A nanobody against a RelE/ParE family toxin

The surface this nanobody covered lies near the N-terminus of its target, a type II toxin-antitoxin system RelE/ParE family toxin from Nitrososphaerota. It takes in the opening strand, a neighbouring strand and two helical stretches, with charged side chains around a hydrophobic patch. All structures and changes in binding described here are computational predictions, not experimental observations.

Target sequence: MNEVKGGLKFMRFFGSLQKSDRFYKEIDSIPETVRDNPQIGDRIQYERIPKCYIAVYGIPNLFRVELSRGWRLVYSLTGKQDQKTIYILEIFDHKDYERRFRY

Starting nanobody: QVQLVESGGGLVQTGGSLRLSCAASGRTSRLAAMGWFRQAPGKEREFVSSIDLYNGKTFYANSVKGRFTISRDNAKNTVYLQMNSLKAEDTAVYYCAASRFSLDFPEVPEGYAYWGQGTQVTVSS

Co-folded model of the target and the binder:
């Protein structure tokens, strides 16, 4: 049984949205989606993972999901094949994402 | 969506007991956590207790440990808060809350996407 957790930055942003907003509803569907299919996001090459994620979270990988309005959500996967933990770390608009993930 | 309906509130004397219920309806099979918050007049909403619906772990605010017990009935999509040894300072509106996430910080209200309308608990001396 897969588990989905949200980091504080993500949860504070999510909590700031109005529940009637279509964007809120889109994000609210993500836990179920990634729980059912943990590899639905695009895997970010290890070399391109910002050092802050490795240093702070100790994550082995990072995945990205594209959302409406040019926003992106990032999560990490840990655990065994049939018992993964999905940790949703942050969500960014297009500009903040490009700044964080300079390529 | 998910709707949460609380029940079981009321007036009780100090030292008494109440059992609150929160029934979830709608798309409830994907809820990962449920919990209780309370708000007294003129105060901010405060965390009371929560339960992770997948692993059964429970969490309690220090002010209620040993007196309150959270439990669940996943077959009926219902969580309960058994409140014993009630004190005047327990007087508040009690809100049920739910999340689609397992919560590292269940005391943070921003982690919960769904909220009930609240049930009044009044503890008279």

Residues are numbered sequentially along each chain, not by an antibody scheme. Each design was made from the running best, initially the starting nanobody, and compared with it. Edited residues always belong to the binder.

The first design was R30→I + Y54→D. R30 in CDR1 had formed a salt bridge with target E32, and Y54 in CDR2 had rested against target M1 and R35. It ranked worse and was dropped. No reliable binding geometry emerged, so neither edit could be singled out.

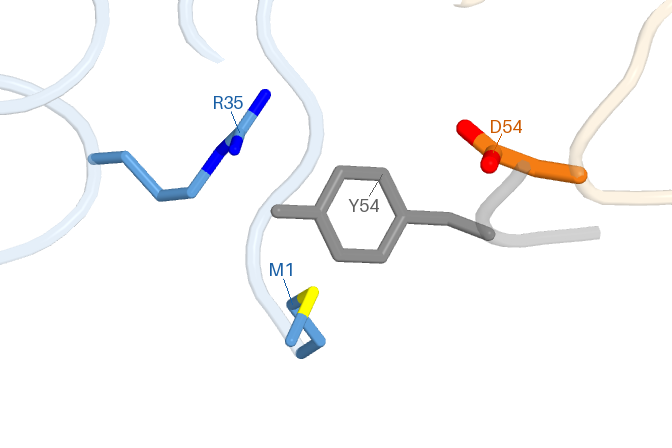
Y54→D beside target M1 and R35, with the old side chain in gray, the new one in orange and target residues in blue. Dashes in these pictures mark polar contacts in a single prediction; only those that persist from model to model count as bonds in the text.

R100→Y changed a CDR3 arginine that lay against target D28 and P31 and formed a salt bridge with D28. This too ranked worse and was discarded. The complex could not be modelled with confidence, but tyrosine has no positive charge to offer the acidic helix, a likely cost.

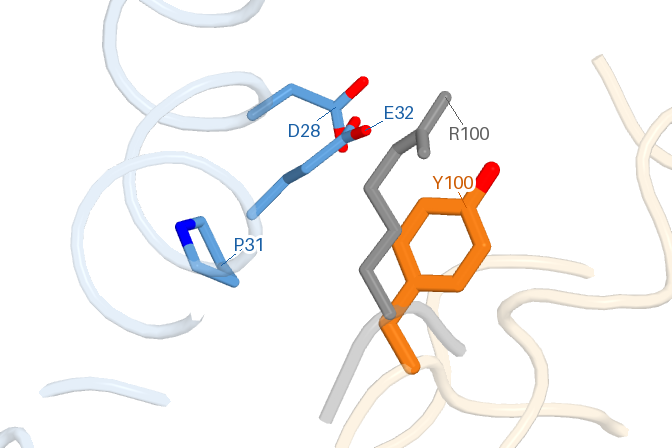
R100→Y with target D28, P31 and E32.

In A32→I + S102→Y, the CDR1 alanine had grazed target R35, while the CDR3 serine had hydrogen-bonded to target E3 and paired backbones with V4. The pair ranked worse and was not kept. Its placement was uncertain, though either larger side chain may have crowded the interface.

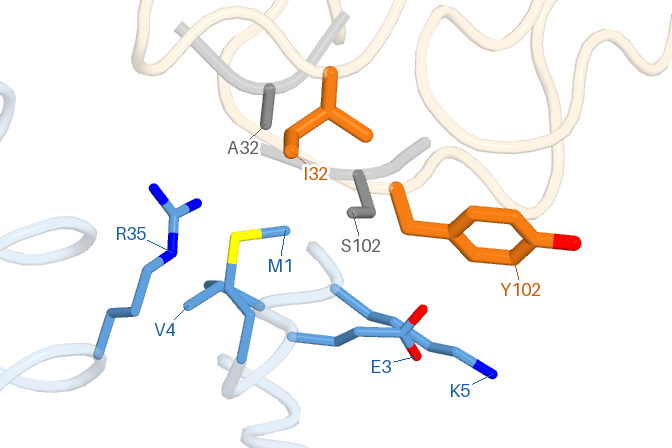
A32→I + S102→Y with target M1, E3, V4, K5 and R35.

V108→L lengthened a CDR3 side chain that had no consistent contact with the target. The design ranked better and became the running best. Leucine just reached target L8, although binder S102 lost its hydrogen bond to target E3. The extra hydrophobic reach may have helped, but so light a contact explains little.

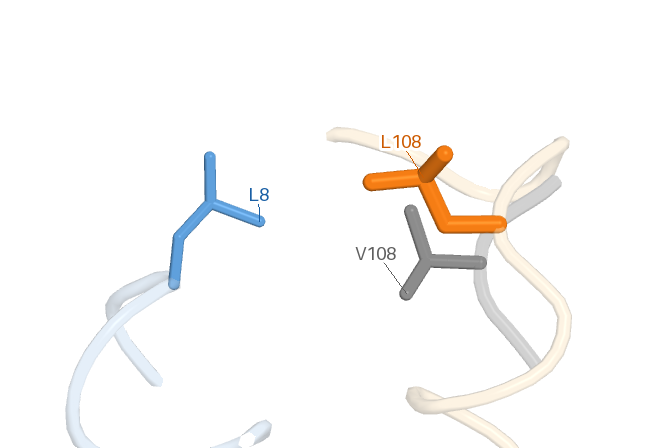
V108→L with target L8.

Y54→F + R100→Y altered the tyrosine against target M1 and R35 and the arginine paired with target D28. It ranked far worse and was dropped. There was no dependable structure to inspect, but R100→Y had already been unfavorable alone and was the likelier cause.

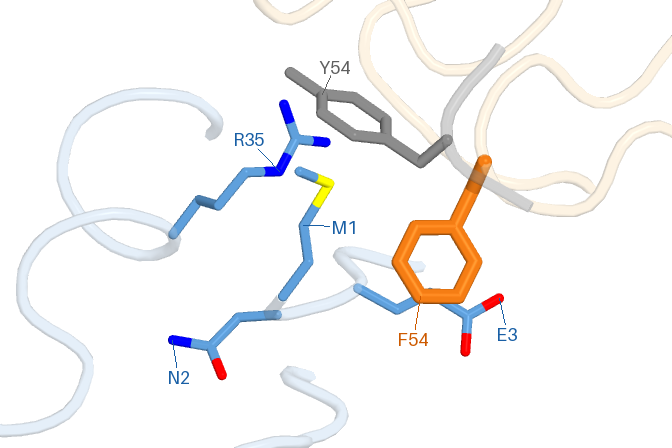
Y54→F with target M1, N2, E3 and R35.

D104→M replaced a CDR3 aspartate that formed a salt bridge with target K5 and a hydrogen bond with Y87. This single edit ranked far worse and was rejected. The binder's position was unresolved, but methionine lacks the carboxylate that probably anchored the loop to these strands.

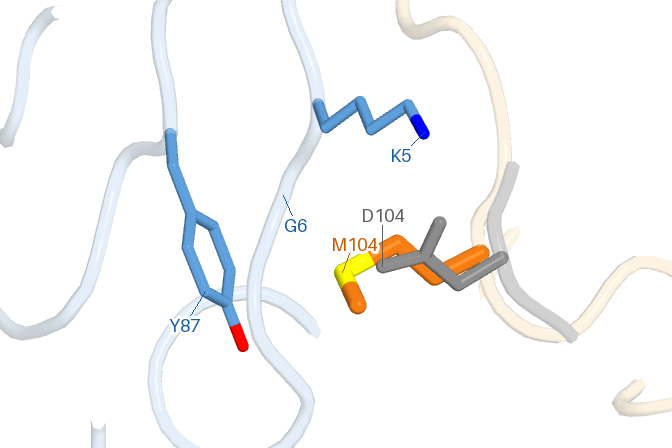
D104→M with target K5, G6 and Y87.

R30→S + D52→N removed the arginine paired with target E32 and a CDR2 aspartate close to target E3, another acid. Ranking better, it took over as the running best. S30 still lay against E32, and N52 brushed E3. Binder R27 gained a salt bridge to target D28, and binder S102 regained its bond to E3. Relief of repulsion at position 52 is plausible, though the edits were not separated.

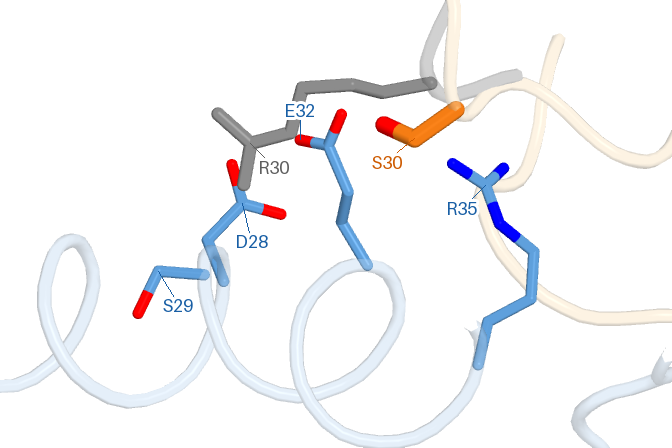
R30→S with target D28, S29, E32 and R35.

Next came S30→R + Y54→R, where the serine had touched target E32 and the tyrosine had contacted target M1 and E3, hydrogen-bonding to the M1 backbone. The result ranked worse and was set aside. R30 restored its salt bridge, but R54 sat near the positive target R35, and binder R27 lost target D28. Repulsion and lost packing may have outweighed the recovered pair.

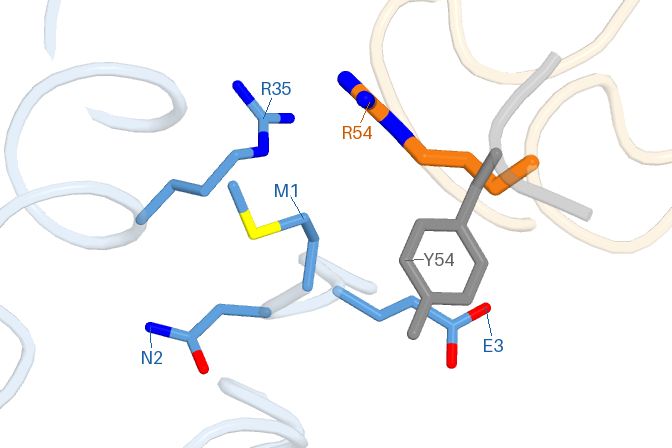
Y54→R with target M1, N2, E3 and R35.

S29→P + D104→G changed a CDR1 serine that skimmed target E32 and R35, along with the aspartate paired with target K5. It ranked far worse and was abandoned. P29 only grazed E32, G104 made no salt bridge, and binder R27 lost both of its own. Given the methionine result, losing D104 probably contributed.

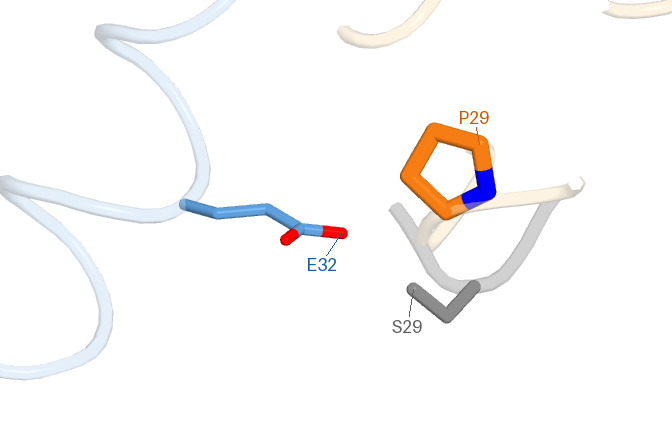
S29→P with target E32.

F105→N replaced a CDR3 phenylalanine that by then had no steady hold on the target. This ranked better, giving a new running best. N105 touched target L8 only lightly, but binder N52 bonded to target E3, binder F101 packed against target I88, and binder S102 added a backbone bond to target G6. Removing an idle ring may have let the loop settle along the strand.

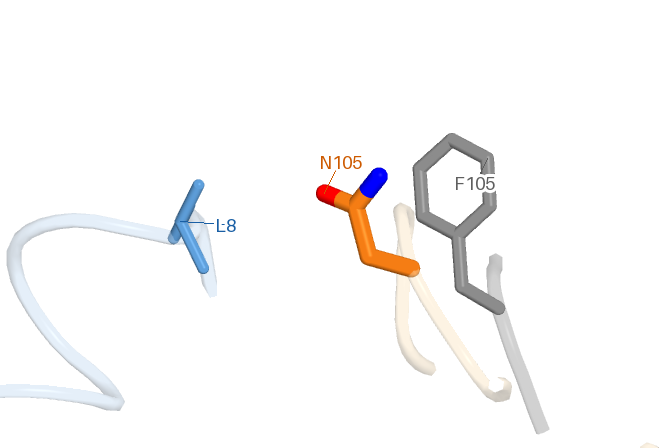
F105→N with target L8.

In R27→Y + L108→A, the CDR1 arginine had formed salt bridges with target D28 and E32, and the leucine had brushed target L8 and R12. The design ranked about the same, so the running best stood. Y27 hydrogen-bonded to E32, A108 lost contact, and binder S29 and Y114 gained bonds to target E32 and Y24, respectively. Gains may have offset losses.

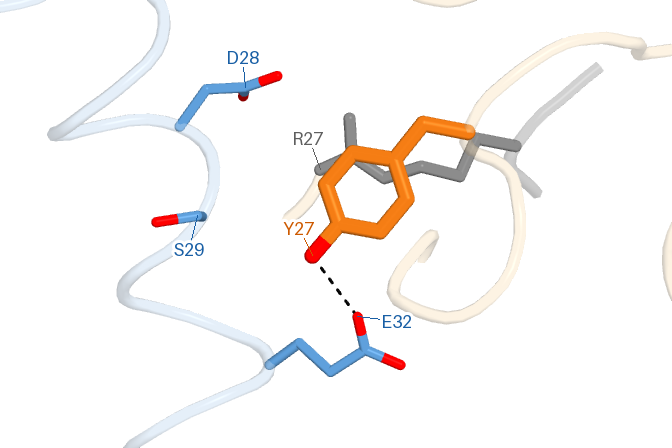
R27→Y with target D28, S29 and E32.

G111→A added a methyl group to a CDR3 glycine that grazed target M11. It ranked worse and was not retained. Alanine made no more of that contact, while binder S102 lost its bond to target G6 and binder Y54 its bond to target M1. The loop may have shifted unfavorably in this setting.

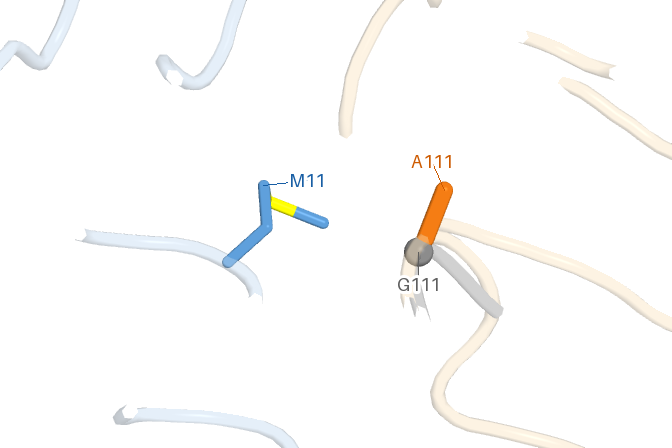
G111→A with target M11.

A33→E + G111→A combined that edit near target M11 with one at a CDR1 alanine lacking regular target contact. Together they ranked better and became the running best. E33 stayed off the target, but binder N105, L108 and E110 now packed against target L8, R12 and G15, respectively. Since G111→A alone had ranked worse, E33 apparently made the difference, by an indirect route the contacts do not reveal.

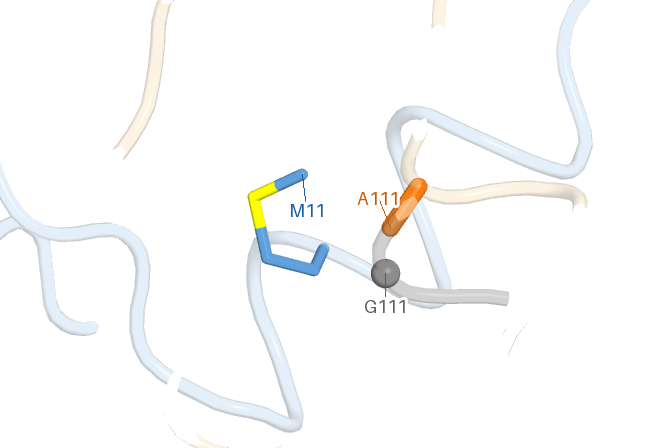
G111→A with target M11.

R27→N + N52→D changed the arginine paired with target E32 and the asparagine bonded to target E3. The combination ranked far worse and was discarded. N27 lost contact, D52 put negative charge back beside E3, and binder S102 lost its bonds to target E3 and G6. Repulsion at 52 would fit the earlier gain with asparagine, though N27 may share the blame.

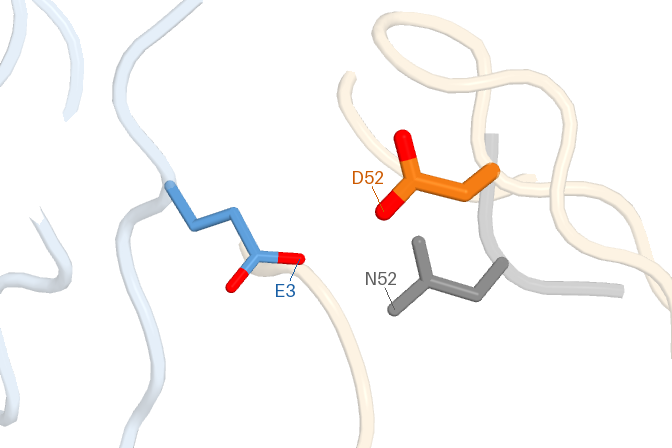
N52→D with target E3.

L108→D put an acid in place of the leucine resting on target R12. It ranked worse, leaving the running best unchanged. Aspartate formed no salt bridge and lost contact, while binder contacts with target E3, G6 and I88 also disappeared. The short, charged side chain probably could not replace leucine's packing.

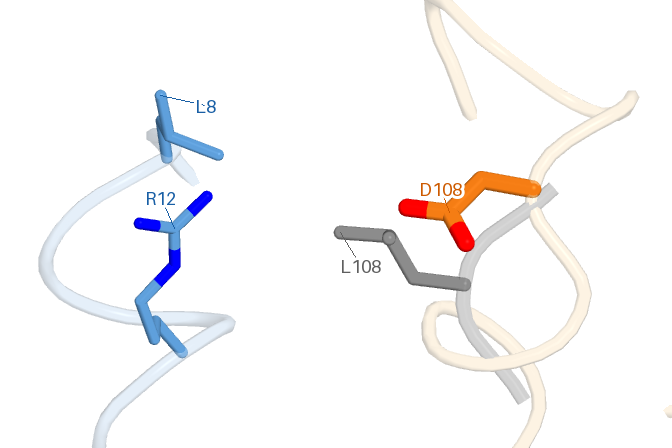
L108→D with target L8 and R12.

A113→Y enlarged a CDR3 alanine lying against target Y24. This design ranked far worse and was dropped. Tyrosine contacted target M11, F14, G15 and K19, yet binder N52, F101 and S102 lost their links to target E3, I88 and G6, respectively. The ring may have made its new contacts by levering the binder away from the strands.

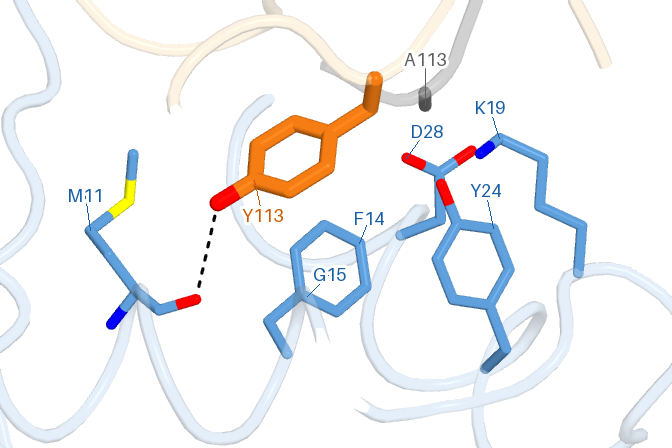
A113→Y with target M11, F14, G15, K19, Y24 and D28.

Y54→F + P109→E changed the tyrosine against target M1 and E3 and a CDR3 proline without lasting target contact. It ranked better and was adopted as the running best. F54 kept the contact with M1, and E109 stayed clear of the target. The hydroxyl was apparently dispensable, but the contacts do not explain the gain or assign it to either edit.

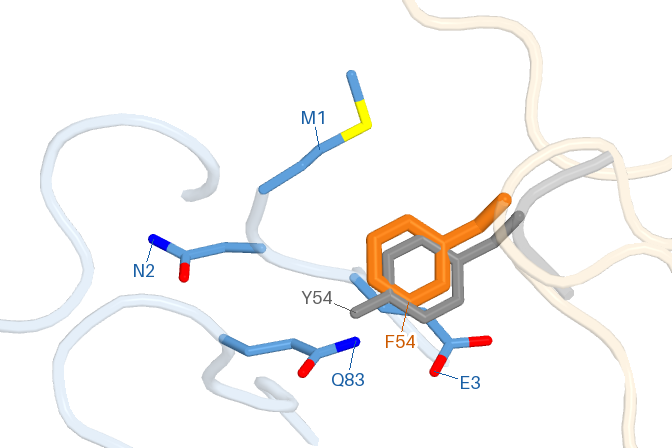
Y54→F with target M1, N2, E3 and Q83.

That design was the overall best, carrying R30→S + A33→E + D52→N + Y54→F + F105→N + V108→L + P109→E + G111→A. It ranked far better than the start, with a confidently predicted interface.

Final nanobody: QVQLVESGGGLVQTGGSLRLSCAASGRTSSLAEMGWFRQAPGKEREFVSSINLFNGKTFYANSVKGRFTISRDNAKNTVYLQMNSLKAEDTAVYYCAASRFSLDNPELEEAYAYWGQGTQVTVSS

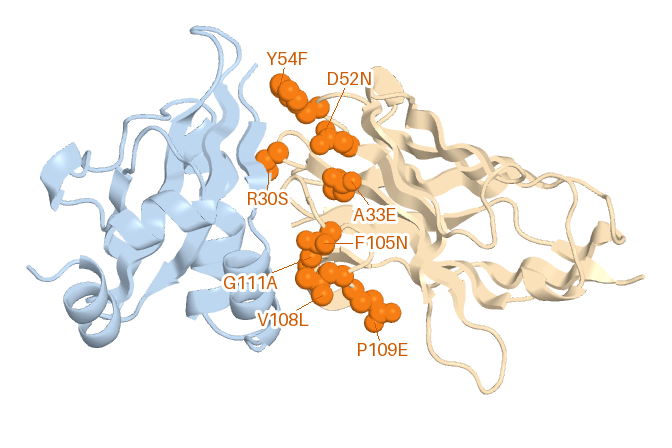
The whole final complex, with the target in pale blue, the binder in pale orange and side chains that differ from the start as orange spheres.

Against this target, the predictions favor an interface carried mainly by CDR3. Binder R100 supplies positive charge to target D28 and E32, and binder D104 supplies a carboxylate to target K5 and Y87. Between them, binder F101, which was never edited, fills the hydrophobic patch around target F10, M11, F14, I27, P31 and I88, while the small, polar binder S102 bonds to target E3 and pairs backbones with V4 and G6.

Around this core, the predictions favor a neutral hydrogen-bonding residue at binder position 52, an aromatic at 54, asparagine over phenylalanine at 105, leucine at 108 and a small residue at 113. They argue against removing the charges at 100 or 104, adding bulk at 113 or placing an acid at 108. Less certainly, because those edits came in pairs, they also disfavor an acid at 52, a charge at 54 and a large side chain at 102.